# Questions and answers on a minibinder for a DUF559 domain-containing protein

The target is a DUF559 domain-containing protein from Bacteria.

Target sequence: METIKRARTLRHNATDAENKLWYFIRNRQLGGYKFRRQHPVGPYTTDFCCEEMCMIVEIDGSQHGARVKKDATRTRYLENHGYRVIRFGADTAVRETEVVLETILTELRK

Starting minibinder sequence: SLEERKENAARLIRRFRELAERSGSEEDLAYLDAKEEQVENGGEDDLYTLEDVRMYARIVFRALQ

Structure prediction before any mutation:
Amino acid sequence: METIKRARTLRHNATDAENKLWYFIRNRQLGGYKFRRQHPVGPYTTDFCCEEMCMIVEIDGSQHGARVKKDATRTRYLENHGYRVIRFGADTAVRETEVVLETILTELRK
Amino acid sequence: SLEERKENAARLIRRFRELAERSGSEEDLAYLDAKEEQVENGGEDDLYTLEDVRMYARIVFRALQ
């Protein structure tokens, strides 16, 4: 019972995590930086991208297992093309949204 | 330029004020009043602080209720 509820909650939180974070960073709301949602970079579609600062923010927590290997290839591609990639778990993005926003802003200012 | 950044900050404050007015939070509105003055009279370091991250997130969260 609880395992099934937690599985449903995690899937729902992953969907909510991306939507929730977008509501806080859209429209230049985080530090005045322009983020684009579902933004293509080469062969990859990124969750959020600030092109001006070459930063990609991704929410991870809706996928498991084989994604680790693909994420390494994906990350290497994006970094080779000048992007910094910052990842947050879906649960963290939902439960500690303010910390996530502060982290992103701090990294943008480095 | 600093002037462009100030104008952008002022636009953000107006957007957050619209959200705070919908929620009716006098605390949030008072924060935005003080912030508007800080942006007008301050330098680049005053335009968007880490405290603003927390306060603007609170305003957005309340508007989503």
């Amino acid at each position: 019972m609880e395992t099934i509820k937690r599985a449903r909650t995690l899937r729902h939180n992953a969907t909510d995590a991306e939507n929730k974070l977008w509501y806080f960073i859209r429209n230049r709301q985080l530090g005045g930086y322009k983020f684009r949602r579902q933004h293509p970079v080469g062969p990859y579609t990124t969750d959020f991208c600030c092109e001006e600062m070459c930063m990609i923010v991704e929410i991870d927590g809706s996928q498991h297992g084989a994604r680790v290997k693909k994420d390494a290839t994906r990350t290497r591609y994006l970094e080779n093309h000048g992007y910094r990639v910052i990842r947050f778990g879906a649960d963290t993005a939902v439960r500690e949204t303010e910390v996530v926003l502060e982290t992103i802003l701090t990294e943008l200012r480095k | 330029s600093l002037e462009e950044r100030k104008e952008n900050a002022a636009r953000l404050i107006r957007r957050f004020r619209e959200l705070a007015e919908r929620s009716g939070s006098e605390e949030d509105l008072a924060y935005l009043d003080a912030k508007e003055e800080q942006v007008e009279n301050g330098g680049e370091d005053d335009l968007y602080t880490l405290e603003d991250v927390r306060m603007y997130a609170r305003i957005v969260f309340r508007a989503l209720q």

Every structure and outcome below is computed by a prediction model; none has been tested in the laboratory.

## 1. L12I and Y48G

In terms of binding, is the L12I, Y48G variant an improvement or a regression over the incumbent, here the starting design?

Prediction: A large regression for L12I with Y48G. In the incumbent, L12 on helix 1 lies against target R28 and Q29. Y48, in a loop, packs against target Q29, L30, G31 and L105, and its side chain hydrogen-bonds to the backbone of Q29. The variant has no reliable predicted placement on the target. Glycine has no side chain to replace the tyrosine's, which probably hurts, though L12I isn't tested separately. The incumbent stays.

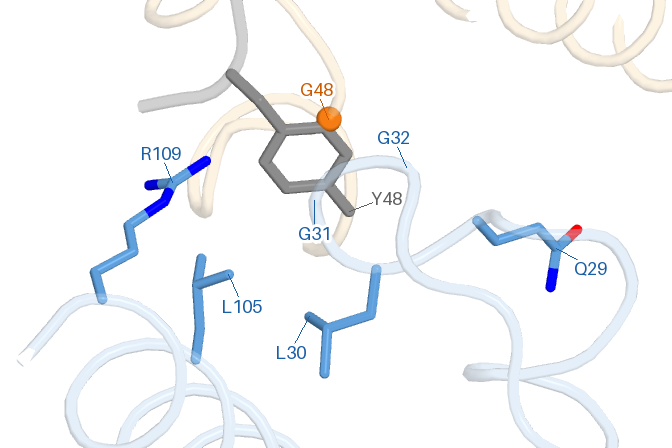
Close-up of Y48G with target Q29, L30, G31, G32, L105 and R109; the old side chain is gray, the new one orange and the target blue. Dashes in these pictures mark polar contacts in a single prediction; the text counts only contacts that most of the models share.

## 2. F16M and R54E

Is the F16M, R54E variant worth synthesizing if my goal is tighter binding?

Prediction: No, F16M with R54E probably binds far worse. F16 on helix 1 packs against target Q29, and R54 on helix 3 forms a salt bridge with target E102. R54E puts a negative charge where a positive one met the target's acid, so repulsion is a likely cause. F16M also swaps an aromatic ring for a flexible chain, and the two effects can't be separated. The model finds no dependable pose, and the incumbent stays.

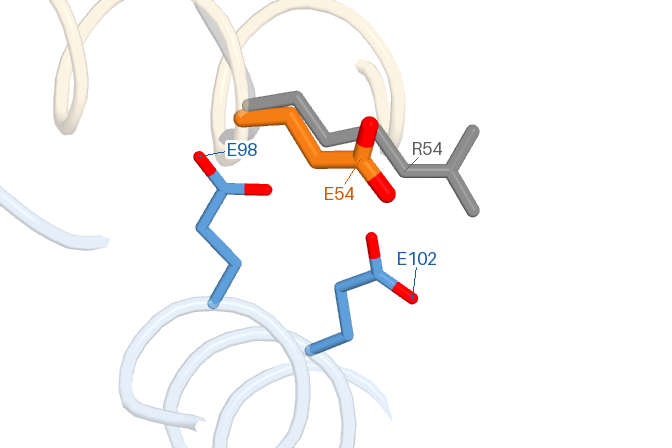
Close-up of R54E, laid onto the earlier design's pose, with target E98 and E102.

## 3. F16A, L50K and V60S

Any binding penalty from F16A, L50K and V60S?

Prediction: Yes, a large penalty for the three edits together. Before them, F16 rests on target Q29, V60 on helix 3 packs against target Y23 and F24, and L50, also on helix 3, only grazes E102, L105 and T106. Afterward the binding pose can't be trusted. The edits trim or make polar three greasy side chains, so lost hydrophobic contact is a reasonable inference, with no way to rank the three. The starting design remains the incumbent.

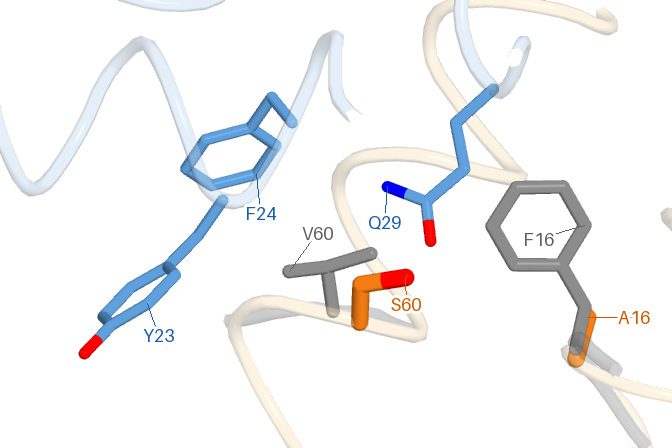
Close-up of V60S and F16A, laid onto the earlier design's pose, with target Y23, F24 and Q29.

## 4. R54A and A57Q

Is binding to the target worse or better with R54A and A57Q?

Prediction: Worse, and by a wide margin, with R54A and A57Q combined. The incumbent's R54 pairs with target E102, and its small neighbor on helix 3, A57, packs against target F24. R54A removes the charge that makes the salt bridge, while A57Q places a longer, polar side chain beside an aromatic residue. Either could be responsible. The model no longer places the binder with confidence, and the incumbent is kept.

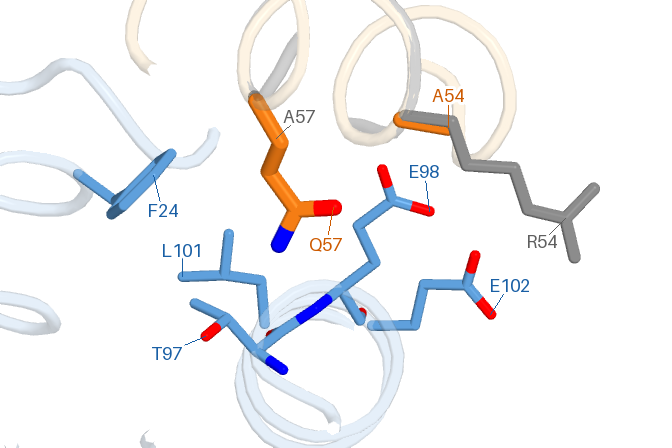
Close-up of A57Q and R54A, laid onto the earlier design's pose, with target F24, T97, E98, L101 and E102.

## 5. F16T, F61N and L64G

Could F16T, F61N and L64G weaken the interaction with the target?

Prediction: Yes, this trio likely weakens it greatly. In the incumbent, F16 packs against target Q29 and L64, near the end of helix 3, against target Y23; F61 has only marginal contact with F24. The variant yields no convincing bound arrangement. All three edits remove hydrophobic bulk, which probably costs contact, but their shares are unknown. The incumbent is unchanged.

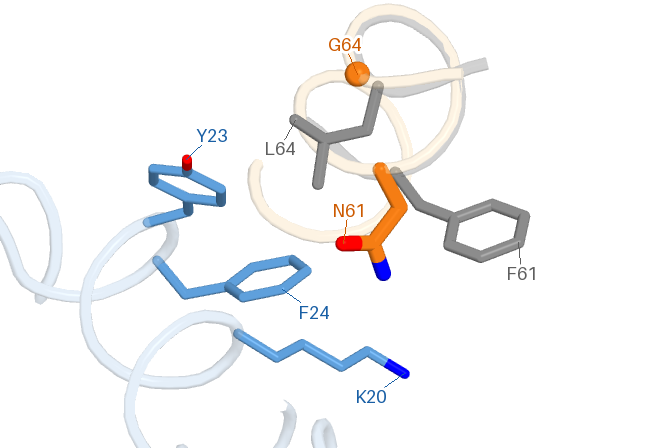
Close-up of F61N and L64G, laid onto the earlier design's pose, with target K20, Y23 and F24.

## 6. R15K, F16Y and Q65E

Is binding to the target diminished in the R15K, F16Y, Q65E variant?

Prediction: No; it is enhanced with R15K, F16Y and Q65E, and this variant becomes the incumbent. On helix 1, R15 packed against target N27, whereas K15 hydrogen-bonds to target Q29. Y16 keeps an aromatic ring but touches Q29 only lightly. Position 65, in the end loop, has no lasting contact before or after. Elsewhere, N8 and R11 now hydrogen-bond to the backbones of target R28 and N27, and L50 packs against L105, while L12 loses R28 and L64 loses Y23. The new polar contacts may outweigh those losses; no single edit can claim the gain.

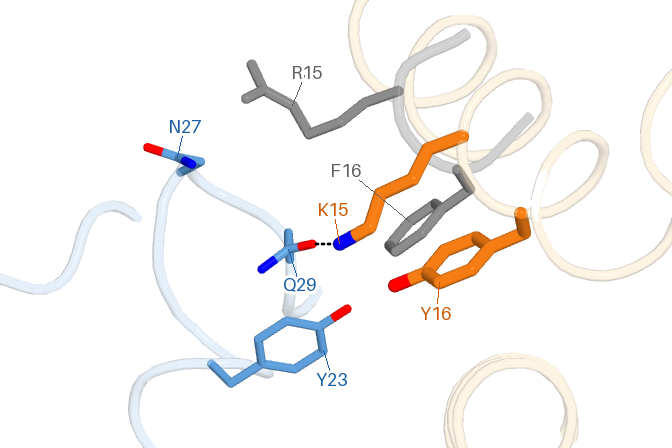
Close-up of R15K and F16Y with target Y23, N27 and Q29.

## 7. R11Y and R54M

In terms of binding, is the R11Y, R54M variant an improvement or a regression over the incumbent?

Prediction: A large regression for R11Y with R54M. R11 on helix 1 hydrogen-bonds through its side chain to the backbone of target N27; R54 currently has only slight contact with target E102. Both edits discard a positive charge, and R54M leaves a neutral side chain near an acidic residue, a plausible handicap. With no credible pose, the contacts can't show which edit matters more. The incumbent stays.

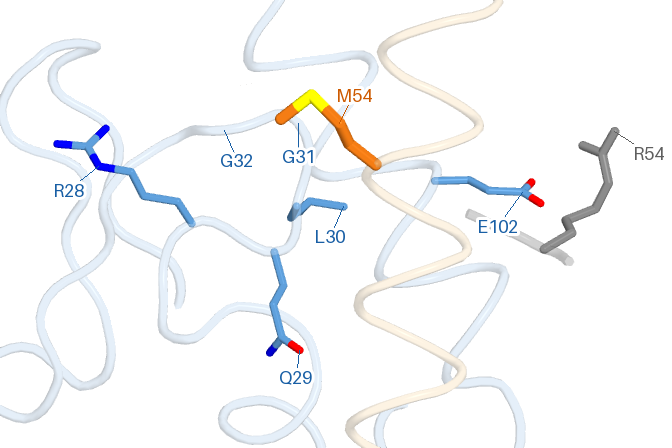
Close-up of R54M, laid onto the earlier design's pose, with target R28, Q29, L30, G31, G32 and E102.

## 8. L50N and V60W

Is the L50N, V60W variant worth synthesizing if my goal is tighter binding?

Prediction: No, L50N with V60W probably binds far worse. Both positions are on helix 3: L50 packs against target E102 and L105, and V60 against target Y23 and F24. L50N replaces a greasy side chain with a polar one. V60W stays hydrophobic but is much larger, so it may not fit where valine did. No stable prediction of the complex emerges, and the edits aren't separated. The incumbent holds.

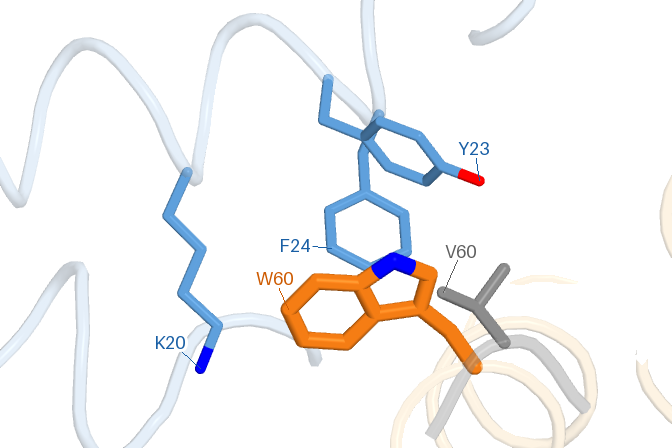
Close-up of V60W with target K20, Y23 and F24.

## 9. Y48D and L50E

Any binding penalty from Y48D and L50E?

Prediction: Yes, a penalty for Y48D with L50E, though the pose survives. D48 keeps its backbone hydrogen bond to target R109 and its packing on G31, but loses the tyrosine's contacts with Q29, L30 and L105. E50 gains a hydrogen bond to target T106 in exchange for L50's packing on E102 and L105. V53 and A57 also lose contacts, with E102 and E98. Placing E50's negative charge near the target's acidic residues probably doesn't help. The incumbent is retained.

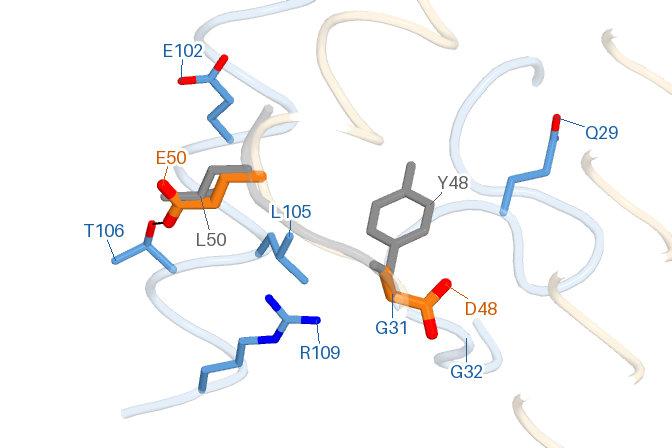
Close-up of Y48D and L50E with target Q29, G31, G32, E102, L105, T106 and R109.

## 10. R11K and F61L

Is binding to the target worse or better with R11K and F61L?

Prediction: Much worse with R11K and F61L together. K11 keeps the positive charge but loses R11's hydrogen bond to the backbone of target N27, and N8 loses its own to the backbone of R28. On helix 3, F61 packed against target K20 and E98; the smaller, non-aromatic L61 packs against F24 instead. The lost polar contacts on helix 1 may explain much of the drop, but F61L could contribute. The incumbent stays.

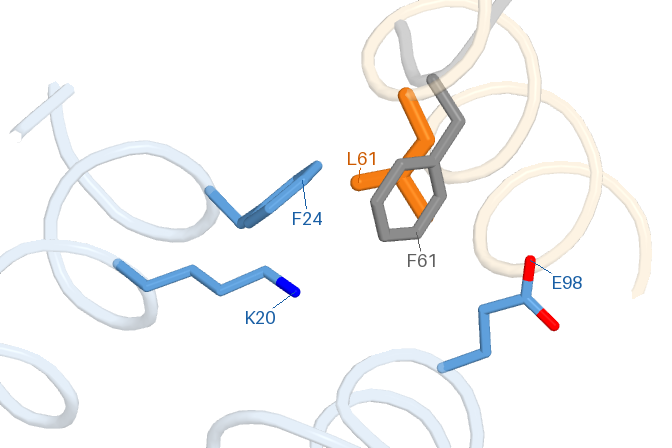
Close-up of F61L with target K20, F24 and E98.

## 11. L12M, Y16K and Y48H

Could L12M, Y16K and Y48H weaken the interaction with the target?

Prediction: Yes, the three edits likely weaken it severely. The incumbent's L12 packs against target Q29, Y16 lightly touches the same residue, and Y48 spans Q29, L30, G31 and L105. The variant has no pose worth trusting. Histidine is smaller and more polar than tyrosine, so it may cover this patch poorly, but L12M and Y16K change the same neighborhood. The incumbent is unchanged.

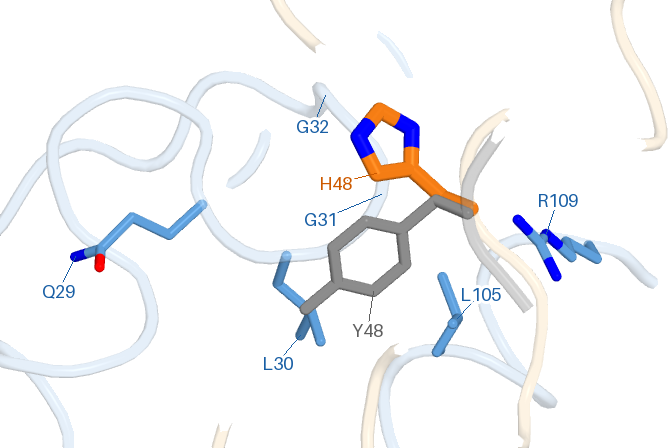
Close-up of Y48H with target Q29, L30, G31, G32, L105 and R109.

## 12. N8K, K15R and R54Q

Is binding to the target diminished in the N8K, K15R, R54Q variant?

Prediction: Yes, strongly diminished with N8K, K15R and R54Q. N8 hydrogen-bonds to the backbone of target R28, K15 bonds to target Q29, and R54 sits at the edge of contact with E102. N8K brings a positive charge toward arginine, and R54Q removes one facing an acid; both look electrostatically unfavorable. The binding mode is lost from the prediction, so blame can't be divided. The incumbent remains.

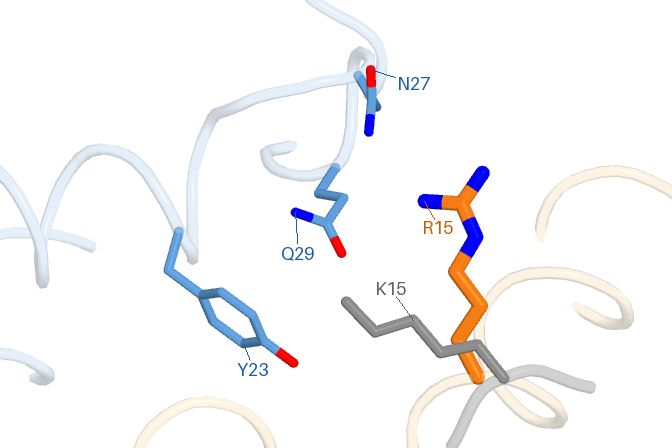
Close-up of K15R with target Y23, N27 and Q29.

## 13. R5K and A57T

In terms of binding, is the R5K, A57T variant an improvement or a regression over the incumbent?

Prediction: An improvement for R5K with A57T, which becomes the incumbent. Position 5 on helix 1 has no lasting target contact with either residue. On helix 3, A57 packed against target E98 alone; T57 packs against both F24 and E98, and R54 now packs against E98 too. Threonine's modest extra size probably helps it reach both residues, though R5K came along and isn't ruled out.

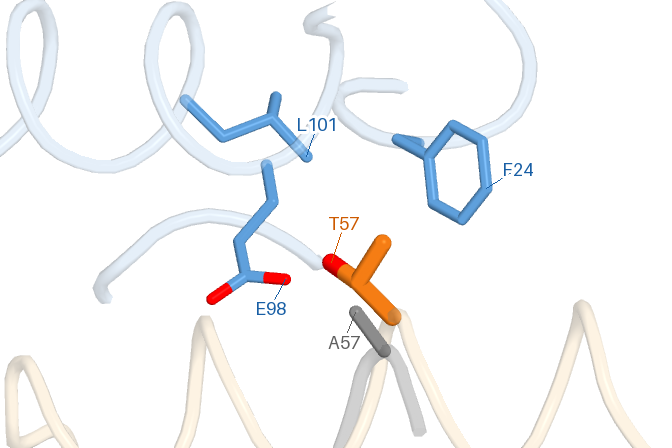
Close-up of A57T with target F24, E98 and L101.

## 14. K15R and T57A

Is the K15R, T57A variant worth synthesizing if my goal is tighter binding?

Prediction: No, K15R with T57A probably binds worse. R15 actually hydrogen-bonds to target Y23 as well as Q29, but it lies close to target R26, a like charge that may offset the gain. A57 barely reaches F24 and E98, where T57 packed against both, and R54 loses its packing on E98. The weaker helix 3 contacts fit the result, without proving that T57A alone causes it. The incumbent is kept.

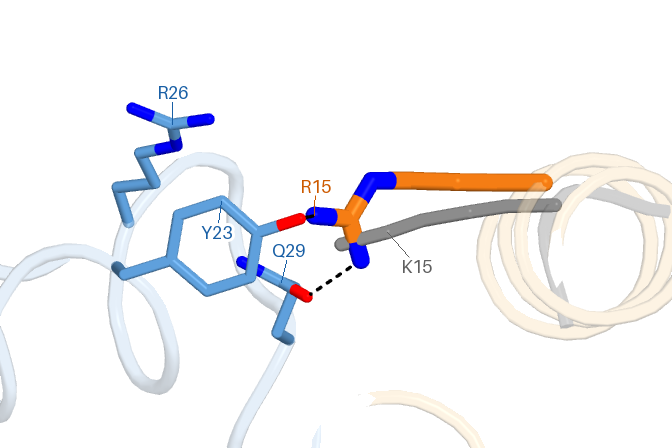
Close-up of K15R with target Y23, R26 and Q29.

## 15. L12V and A63L

Any binding penalty from L12V and A63L?

Prediction: None; L12V with A63L is a bonus, and the variant becomes the incumbent. V12 packs against target Q29 just as L12 did, and position 63 on helix 3 has no lasting contact either way. N8 gains packing on target R28, but K15 comes near the like-charged R26, V53 loses L30, and R58 loses a salt bridge with E98. These mixed changes don't clearly explain the gain.

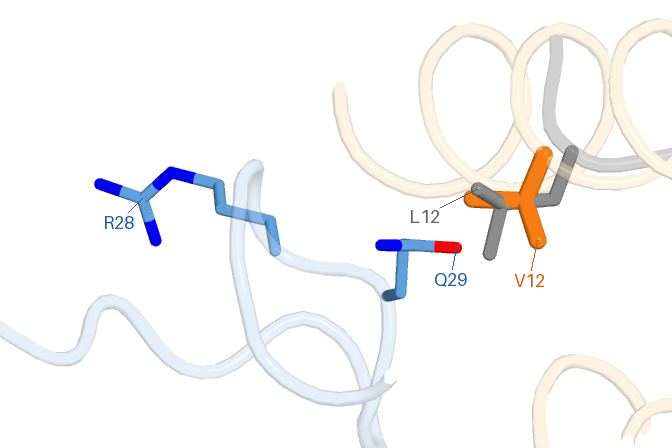
Close-up of L12V with target R28 and Q29.

## 16. T49Y, T57N and L64Y

Is binding to the target worse or better with T49Y, T57N and L64Y?

Prediction: Far worse with T49Y, T57N and L64Y. T57 packs against target F24, T49 in the loop only brushes L105 and R109, and L64 has no lasting contact. The model offers no believable pose for the variant. Asparagine is more polar than threonine and may suit aromatic F24 less well, while the two added tyrosines are bulky. Which edit does the damage is open. The incumbent stays.

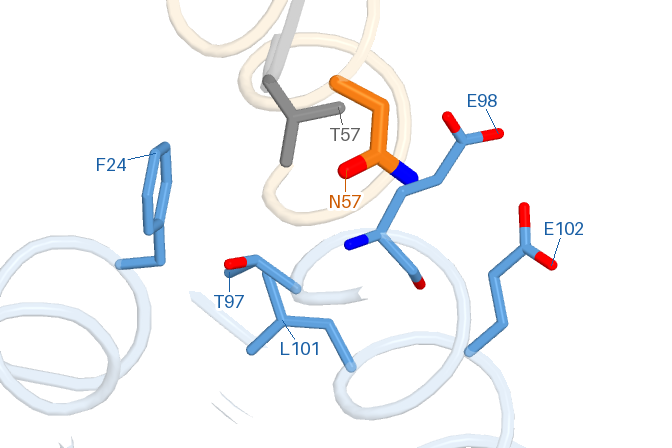
Close-up of T57N, laid onto the earlier design's pose, with target F24, T97, E98, L101 and E102.

## 17. N8Y, Y56F and L64A

Could N8Y, Y56F and L64A weaken the interaction with the target?

Prediction: Yes, N8Y, Y56F and L64A together likely weaken it greatly. Y8 still packs against target R28 but loses N8's hydrogen bond to that residue's backbone, and R11 loses its bond to the backbone of N27. Position 56 on helix 3 touches F24 lightly before and after, and position 64 has no lasting contact in either design. The lost helix 1 hydrogen bonds make N8Y the likelier culprit, though it isn't isolated. The incumbent remains.

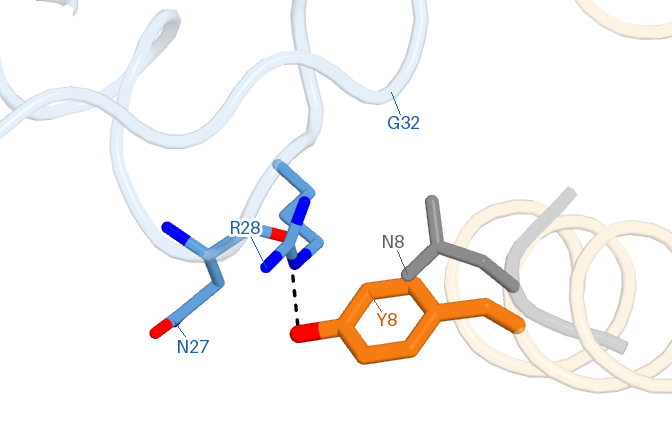
Close-up of N8Y with target N27, R28 and G32.

## 18. K15A and L64H

Is binding to the target diminished in the K15A, L64H variant?

Prediction: No, it is undiminished with K15A and L64H, and not enhanced either. K15 hydrogen-bonds to target Q29 and the backbone of Y23 and packs against both; A15 does none of this, and Y16 loses its hydrogen bond to Q29. Position 64 has no lasting contact before or after. Removing K15's charge from near target R26 may offset the losses, but the contacts don't settle it. The incumbent is not replaced.

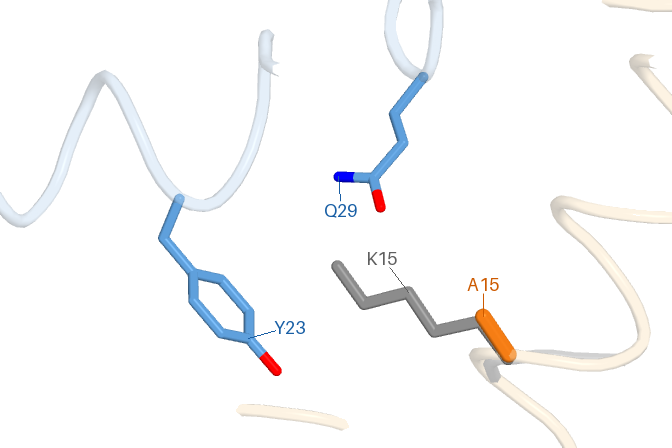
Close-up of K15A with target Y23 and Q29.

## Which design ends up best?

The best is the incumbent from question 15, carrying R5K, L12V, R15K, F16Y, A57T, A63L and Q65E. It is predicted to bind far better than the starting design.

Final minibinder sequence: SLEEKKENAARVIRKYRELAERSGSEEDLAYLDAKEEQVENGGEDDLYTLEDVRMYTRIVFRLLE

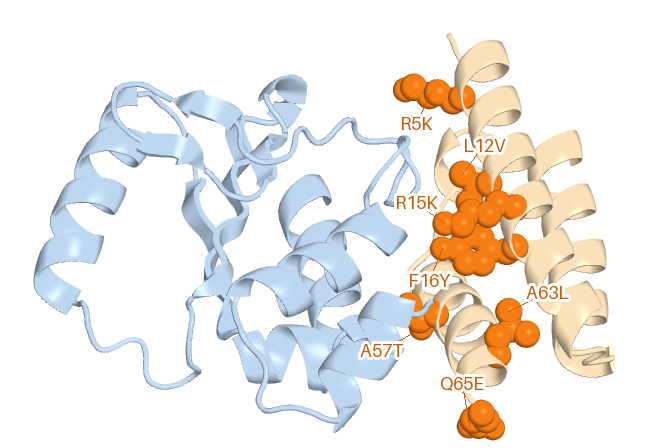
The whole final complex, target pale blue and binder pale orange, with side chains that differ from the start as orange spheres.

## What does this target want from a binder?

The predictions favor two helices and a loop working together. On helix 1, they favor N8 and R11, whose side chains hydrogen-bond to the backbones of target R28 and N27; every replacement tried there loses, always alongside other edits. Position 12 favors a compact hydrophobic residue, with valine in the best design. Position 16 favors an aromatic one: phenylalanine and tyrosine appear in incumbents, while methionine, alanine, threonine and lysine appear only in losing variants. Position 15 is more tolerant, since alanine with L64H holds level, but arginine near target R26 finds no support.

In the loop, Y48 is favored over glycine, aspartate and histidine. On helix 3, L50 and V60 suit hydrophobic side chains of about their present size, against target L105 and E102 and against Y23 and F24. R54 is favored opposite target E98 and E102, where losing its positive charge always accompanies a large drop. Threonine at 57 looks better than alanine, glutamine or asparagine, and F61 better than leucine or asparagine.

What to avoid, then, is negative charge near target E98 and E102, extra positive charge near R26 and R28, and polar or oversized replacements in the helix 3 contacts. Most of these edits were tried in combination, so each lesson is a lead to test, not a settled rule.